Client: The target is a DUF4160 domain-containing protein from Clostridium.

Target sequence: MGELFRLYDFKVCMYNGDTDKHKEPHFHVYTNNGKSATISVSTGKILSGELDRKTLKIIQSILLKNKELFWDRWNNAVAFKKINRIDIKG

Starting nanobody: QVQLQESGGGLVQPGGSLRLSCAASGSTSSIDNMGWYRQPPGKQREWVATILSSGGTYYADSVKGRFAISRDNAKNTVYLQMNDLKPEDTAVYYCNATIGFRESWGQGTQVTVSS

Co-folded model of the target and the binder:
Amino acid sequence: MGELFRLYDFKVCMYNGDTDKHKEPHFHVYTNNGKSATISVSTGKILSGELDRKTLKIIQSILLKNKELFWDRWNNAVAFKKINRIDIKG
Amino acid sequence: QVQLQESGGGLVQPGGSLRLSCAASGSTSSIDNMGWYRQPPGKQREWVATILSSGGTYYADSVKGRFAISRDNAKNTVYLQMNDLKPEDTAVYYCNATIGFRESWGQGTQVTVSS
Repeated sequence: MGELFRLYDFKVCMYNGDTDKHKEPHFHVYTNNGKSATISVSTGKILSGELDRKTLKIIQSILLKNKELFWDRWNNAVAFKKINRIDIKG
Repeated sequence: QVQLQESGGGLVQPGGSLRLSCAASGSTSSIDNMGWYRQPPGKQREWVATILSSGGTYYADSVKGRFAISRDNAKNTVYLQMNDLKPEDTAVYYCNATIGFRESWGQGTQVTVSS
């Protein structure tokens, strides 16, 4: 299972071998209200789907503070290795 | 704002090598990541490699072991050393830089691998 973390009303996931639709490093966000999006690790932009503006800003802040962890998790995902969680609260 | 200028493209035989350069100017001290993308003929642009401001490097599976990204912070320049080139590496190669969530792109440099 590729869940990186849960926070507030959303969860963030990466999946092994997830390069069919988007080749660039990315992760998925799922919200309790049924919205979901694919987000670029490099840019923090939505590649597909949609999120509320508040949720997107939170995700982008977390991404900027944890860039190397997100890149390392992506590297594990494309190598079909275990995708460990990220400790956001540190 | 950051401006990017690629150079080093050209025509090369299969198995050959090229080194691409990307010189950055402007607000370069704020750059978070730099990297390379490429657009093969008739295909969508695809990610190739990224170097973080910390020095960490990451590569697409199709180029691992053949391409190496490096950075000269004093010159604000990123390099892509491309070895063992194959016809499928033929593309326009674009340099990319990010400051926060803002992207800057170069105009591209053509790499053609043909026998």

Consultant: All structures and outcomes here are computational predictions, untested by experiment.

Client: Numbering sequentially along each chain, the first candidate is T98D in the binder's CDR3. Thr98 only grazes the target's Ser42. What happens?

Consultant: It underperforms in silico, so the starting design remains the current lead. No reliable pose emerges, but a charged carboxylate may be costly in a spot partly shielded from water.

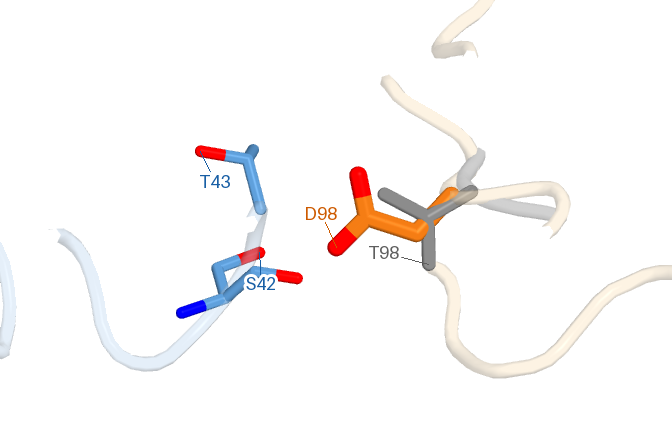
T98D overlaid on the earlier pose near target Ser42 and Thr43, with the old side chain gray, the new one orange and target residues blue. Here and below, any dashes link polar atoms that lie close in one sampled model; some don't hold up in repeat predictions, and the text doesn't count them.

Client: What about Y58R in CDR2? Tyr58 rests against the target's Trp71 and Asn75.

Consultant: Computed binding goes down, and tyrosine stays. The binder's placement becomes uncertain. Flexible, charged arginine is probably a poor substitute for a flat ring against this helix.

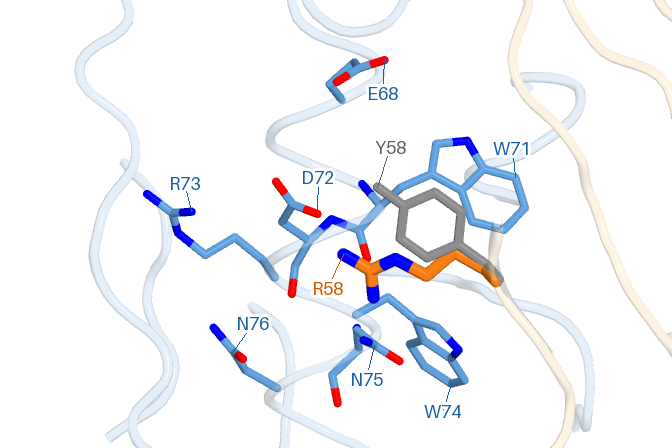
Y58R overlaid on the earlier pose, near target Trp71, Asp72 and Asn75.

Client: Next come N33E in CDR1 and F101L in CDR3. Asn33 brushes the target's Ser42, Lys67 and Trp71, while Phe101 lies against its Thr43, Gly44, Gln60 and Leu64.

Consultant: Predicted affinity rises, and this becomes the current lead. Glu33 packs against all three of those neighbours, hydrogen bonding to Ser42 and Trp71 and forming a salt bridge with Lys67. Leu101 trades the target's Gly44 for Leu63 and keeps the other contacts. Glutamate's reach and charge plausibly help, as might leucine's fit, but their contributions cannot be separated.

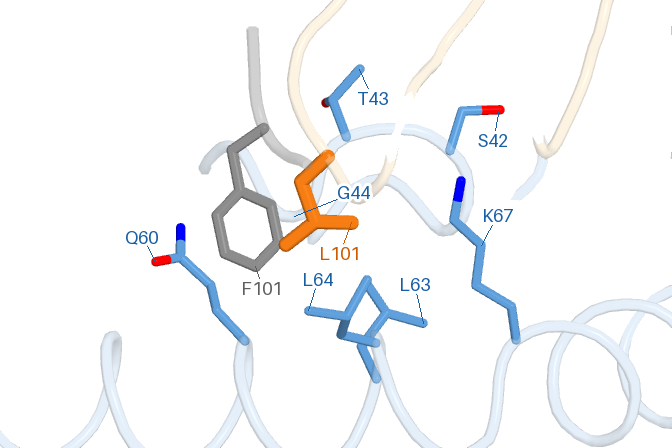
F101L among target residues including Thr43, Gln60, Leu63 and Leu64.

Client: And E33R with T50S? Glu33 bonds to the target's Ser42, Lys67 and Trp71, and Thr50 in CDR2 also touches Trp71.

Consultant: The pair is expected to hurt badly and is dropped. There is no dependable pose. Arginine would put a positive charge beside Lys67, and serine removes a methyl group near Trp71, so either could be responsible.

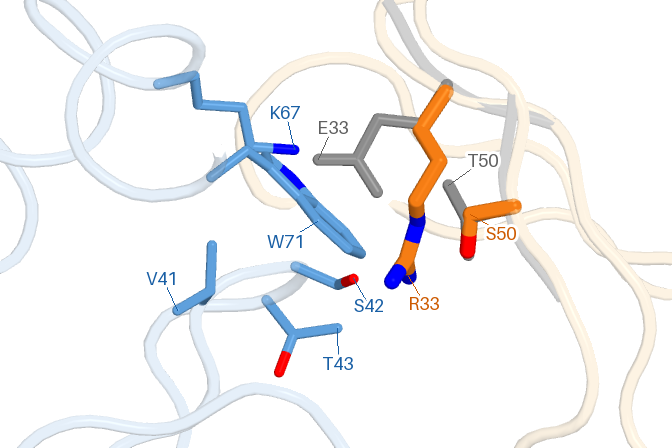
E33R and T50S overlaid on the earlier pose, near target Ser42, Lys67 and Trp71.

Client: How does Y58I fare, replacing the tyrosine that lies on the target's Trp71 and Asn75?

Consultant: Predicted affinity falls steeply, so the current lead stands. The complex cannot be modelled with confidence. Taken with the arginine result, this suggests that the site favors tyrosine's aromatic shape, and that being hydrophobic is not enough.

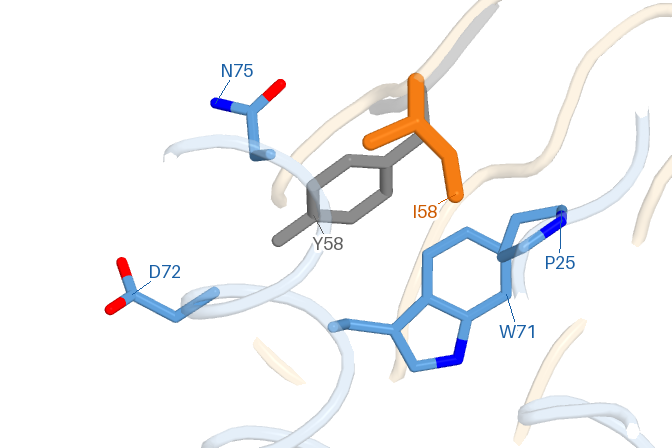
Y58I overlaid on the earlier pose, near target Pro25, Trp71, Asp72 and Asn75.

Client: What does L101I do? Leu101 sits against the target's Thr43, Gln60, Leu63 and Leu64.

Consultant: This candidate underperforms by a wide margin in silico, and leucine is kept. No trustworthy pose shows why. Isoleucine has the same volume but branches closer to the backbone, which may spoil the fit or alter the loop.

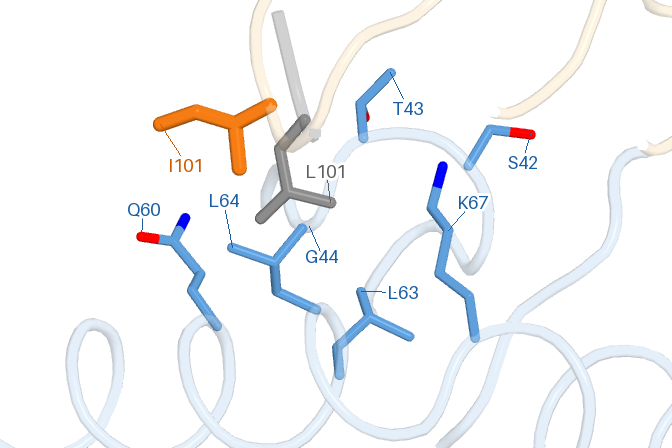
L101I overlaid on the earlier pose, near target Thr43, Gln60, Leu63 and Leu64.

Client: Next is T98V. In the current lead, Thr98 lightly touches the target's Ser42 and Lys67.

Consultant: Computed binding goes up sharply, making this the current lead. Val98 packs against Ser42. The binder's framework also engages the target's Lys23, through packing by Glu46 and a backbone-to-backbone hydrogen bond from Trp47. Valine keeps threonine's shape while swapping a hydroxyl for a methyl. Given the aspartate result, this position seems to prefer a nonpolar group, which is easier to withdraw from water.

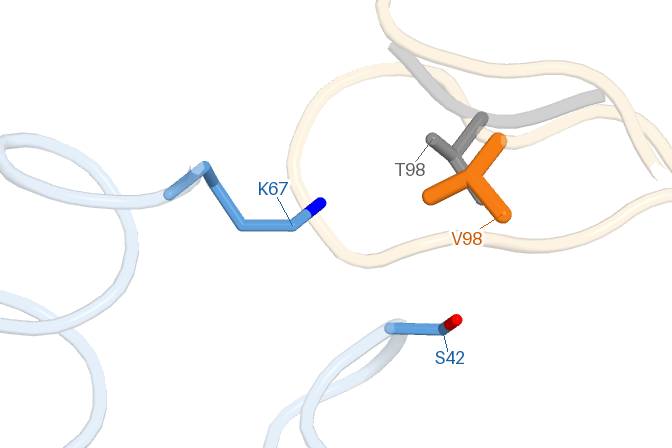
T98V beside target Ser42 and Lys67.

Client: What about G56S in CDR2? Gly56 has no consistent contact with the target.

Consultant: It outperforms the current lead in silico and is carried forward. Ser56 hydrogen bonds to the target's Glu68, which the binder's Ser54 also engages. The added hydroxyl probably helps by giving that carboxylate another partner.

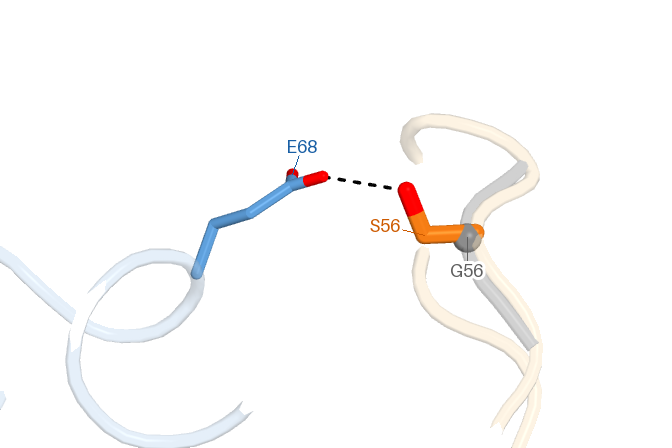
G56S beside target Glu68.

Client: Now G100R with E103D, both in CDR3. The Gly100 backbone hydrogen bonds to the target's Lys67. Glu103 touches the target's Thr43 and forms a salt bridge with its Lys45.

Consultant: Predicted affinity is about the same, and neither is adopted. Arg100 leans on the target's Leu64 in place of the Lys67 bond, while Asp103 keeps glutamate's contacts. The binder's Val98 packs on target Ser42, a contact that is not steady in the current lead. Gains and losses may cancel.

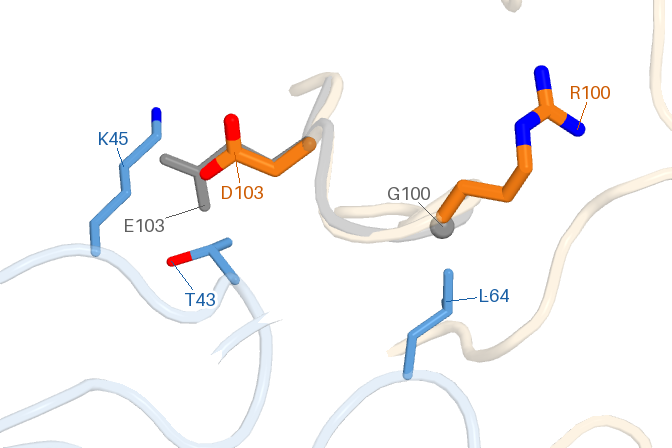
G100R and E103D with target Thr43, Lys45 and Leu64.

Client: And Y58E with L101G? Tyr58 now lies on the target's Trp71, Asp72 and Asn75, with a hydrogen bond to Asp72. Leu101 meets its Thr43, Gln60, Leu63 and Leu64.

Consultant: Computed binding goes down a long way, and the pair is discarded. The binder takes a different pose, with Glu58 forming a salt bridge to target Lys21 and the Gly101 backbone bonding to target Tyr15. Removing two substantial packing side chains probably undoes the original arrangement. New polar contacts do not by themselves signal an improvement.

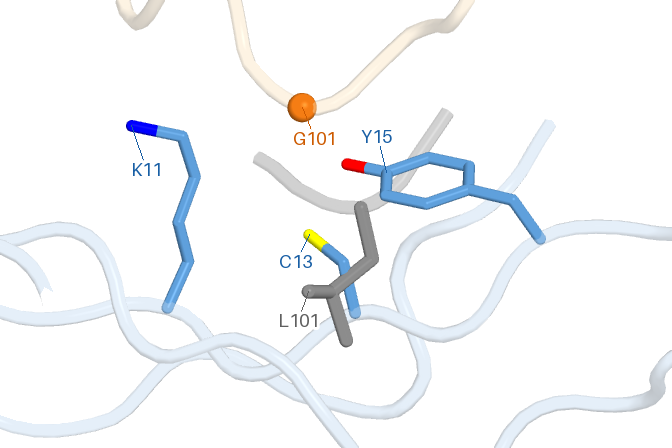
L101G with the old binder overlaid on the new pose, near target Lys11, Cys13 and Tyr15.

Client: How about G100S, at the glycine whose backbone bonds to the target's Lys67?

Consultant: It performs much like the current lead in silico, so glycine stays. Ser100 skims the target's Leu64, the Lys67 bond disappears, and the binder's Val98 packs on target Ser42. That backbone bond appears to be dispensable.

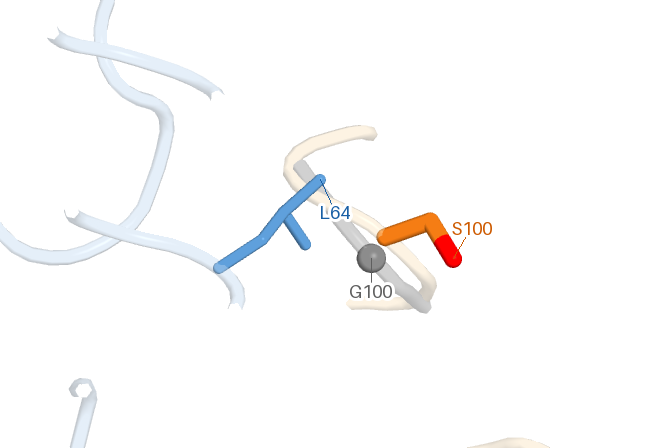
G100S beside target Leu64.

Client: What happens with S30G in CDR1? Ser30 makes no lasting contact with the target.

Consultant: It is expected neither to help nor to hurt, and is left out. Gly30 makes no steady contact either, which likely explains the indifference. Elsewhere, the binder's Val98 gains packing on target Ser42, and its Gly100 loses the bond to target Lys67.

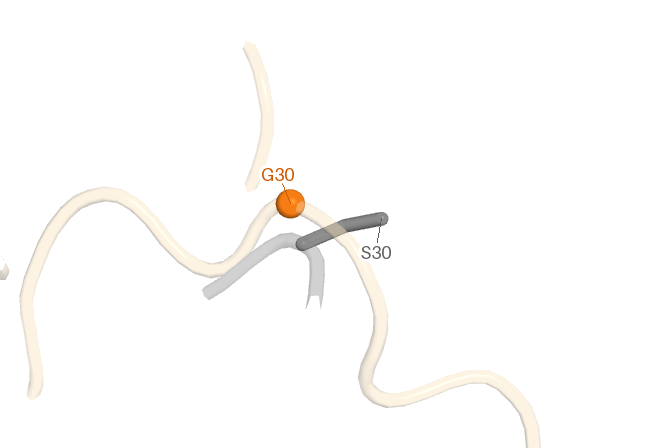
S30G, with no target residue near enough to be drawn.

Client: And L52G in CDR2? Leu52 rests on the target's Glu68 and Trp71.

Consultant: Predicted affinity falls heavily, so leucine remains. Gly52 has no stable contact, and the pose shifts. The binder also loses the Trp47 backbone bond to target Lys23, the Ser56 bond to Glu68 and the Tyr58 packing on target Asp72. Leucine seems to brace CDR2 against the helix, positioning other contacts, and glycine may also loosen the loop.

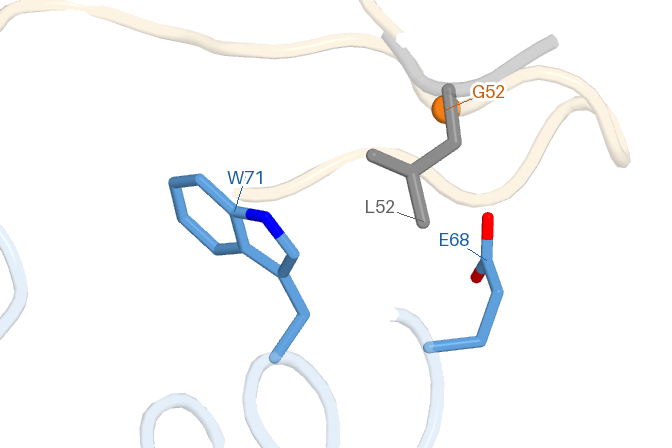
L52G beside target Glu68 and Trp71.

Client: Next is T57L with E103D. Thr57 in CDR2 has no regular target contact, while Glu103 meets the target's Thr43 and Lys45.

Consultant: Computed binding hardly moves, and the current lead is retained. Leu57 finds no steady partner, and Asp103 preserves the packing and salt bridge. The binder's Val98 gains target Ser42 and Thr43, while its Gly100 and Leu101 lose target Lys67 and Leu63, respectively. Added hydrophobic bulk presumably offers little where it meets nothing.

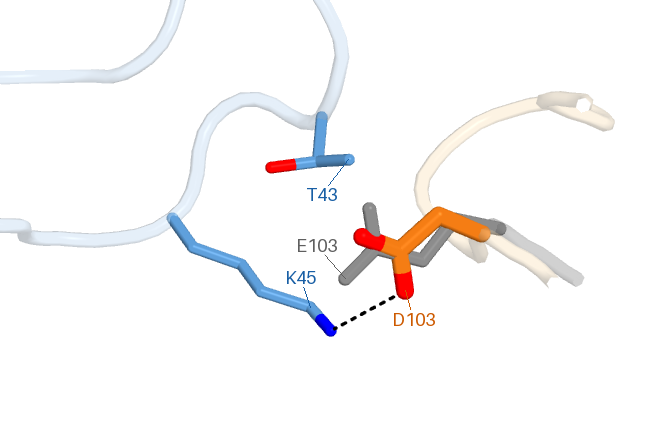
E103D, from the T57L and E103D pair, with target Thr43 and Lys45.

Client: What about E103D alone, shortening the side chain that touches the target's Thr43 and pairs with its Lys45?

Consultant: Predicted affinity is essentially unchanged, so glutamate stays. Asp103 makes both contacts, suggesting that either acid can reach. Again Val98 gains target Ser42, while Gly100 and Leu101 lose target Lys67 and Leu63, without evident consequence.

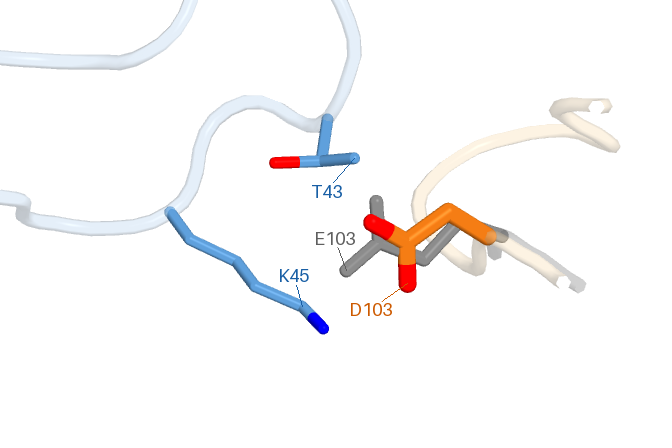
E103D with target Thr43 and Lys45.

Client: And G100N? In the current lead, Gly100 has its backbone bond to the target's Lys67.

Consultant: The candidate comes out about level in silico and is not taken up. Asn100 only brushes the target's Leu64, and the binder's Val98 packs on target Ser42. As with serine and arginine, the position looks tolerant but unrewarding.

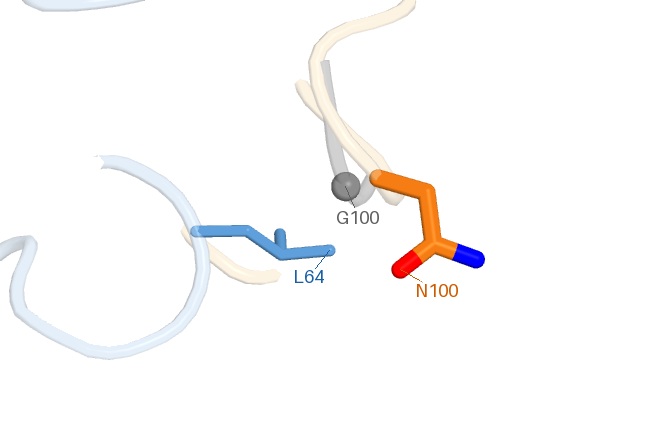
G100N beside target Leu64.

Client: Which design is best overall?

Consultant: The one carrying N33E, G56S, T98V and F101L. It far outperforms the starting nanobody in silico, and its interface is predicted with confidence.

Final sequence: QVQLQESGGGLVQPGGSLRLSCAASGSTSSIDEMGWYRQPPGKQREWVATILSSGSTYYADSVKGRFAISRDNAKNTVYLQMNDLKPEDTAVYYCNAVIGLRESWGQGTQVTVSS

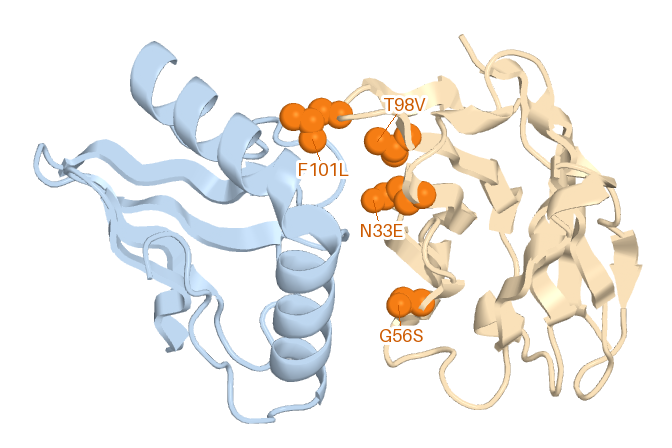
The whole final complex, with the target pale blue, the binder pale orange and side chains that differ from the start as orange spheres.

Client: So what does this target want from a binder?

Consultant: The predictions favor surrounding the target's Trp71 with the binder's Trp47, Thr50, Leu52 and Tyr58. Position 52 appears to need nonpolar bulk, and 58 an aromatic ring. In CDR3, they favor small, nonpolar valine at 98, and leucine over isoleucine at 101, against the target's Leu63 and Leu64.

Around that packing, they favor matched polar partners: glutamate at binder position 33 for target Ser42, Lys67 and Trp71, serines at 54 and 56 for target Glu68, and either acid at 103 for target Lys45. Framework Glu46 and Trp47 hold the target's loop at Lys23. Binder positions 30, 57 and 100 tolerate the replacements tried, with no predicted gain.

The predictions argue against aspartate at 98, glycine at 52, and arginine or isoleucine at 58. Arginine at 33, serine at 50, glutamate at 58 and glycine at 101 also look risky, though each appears only as part of a pair.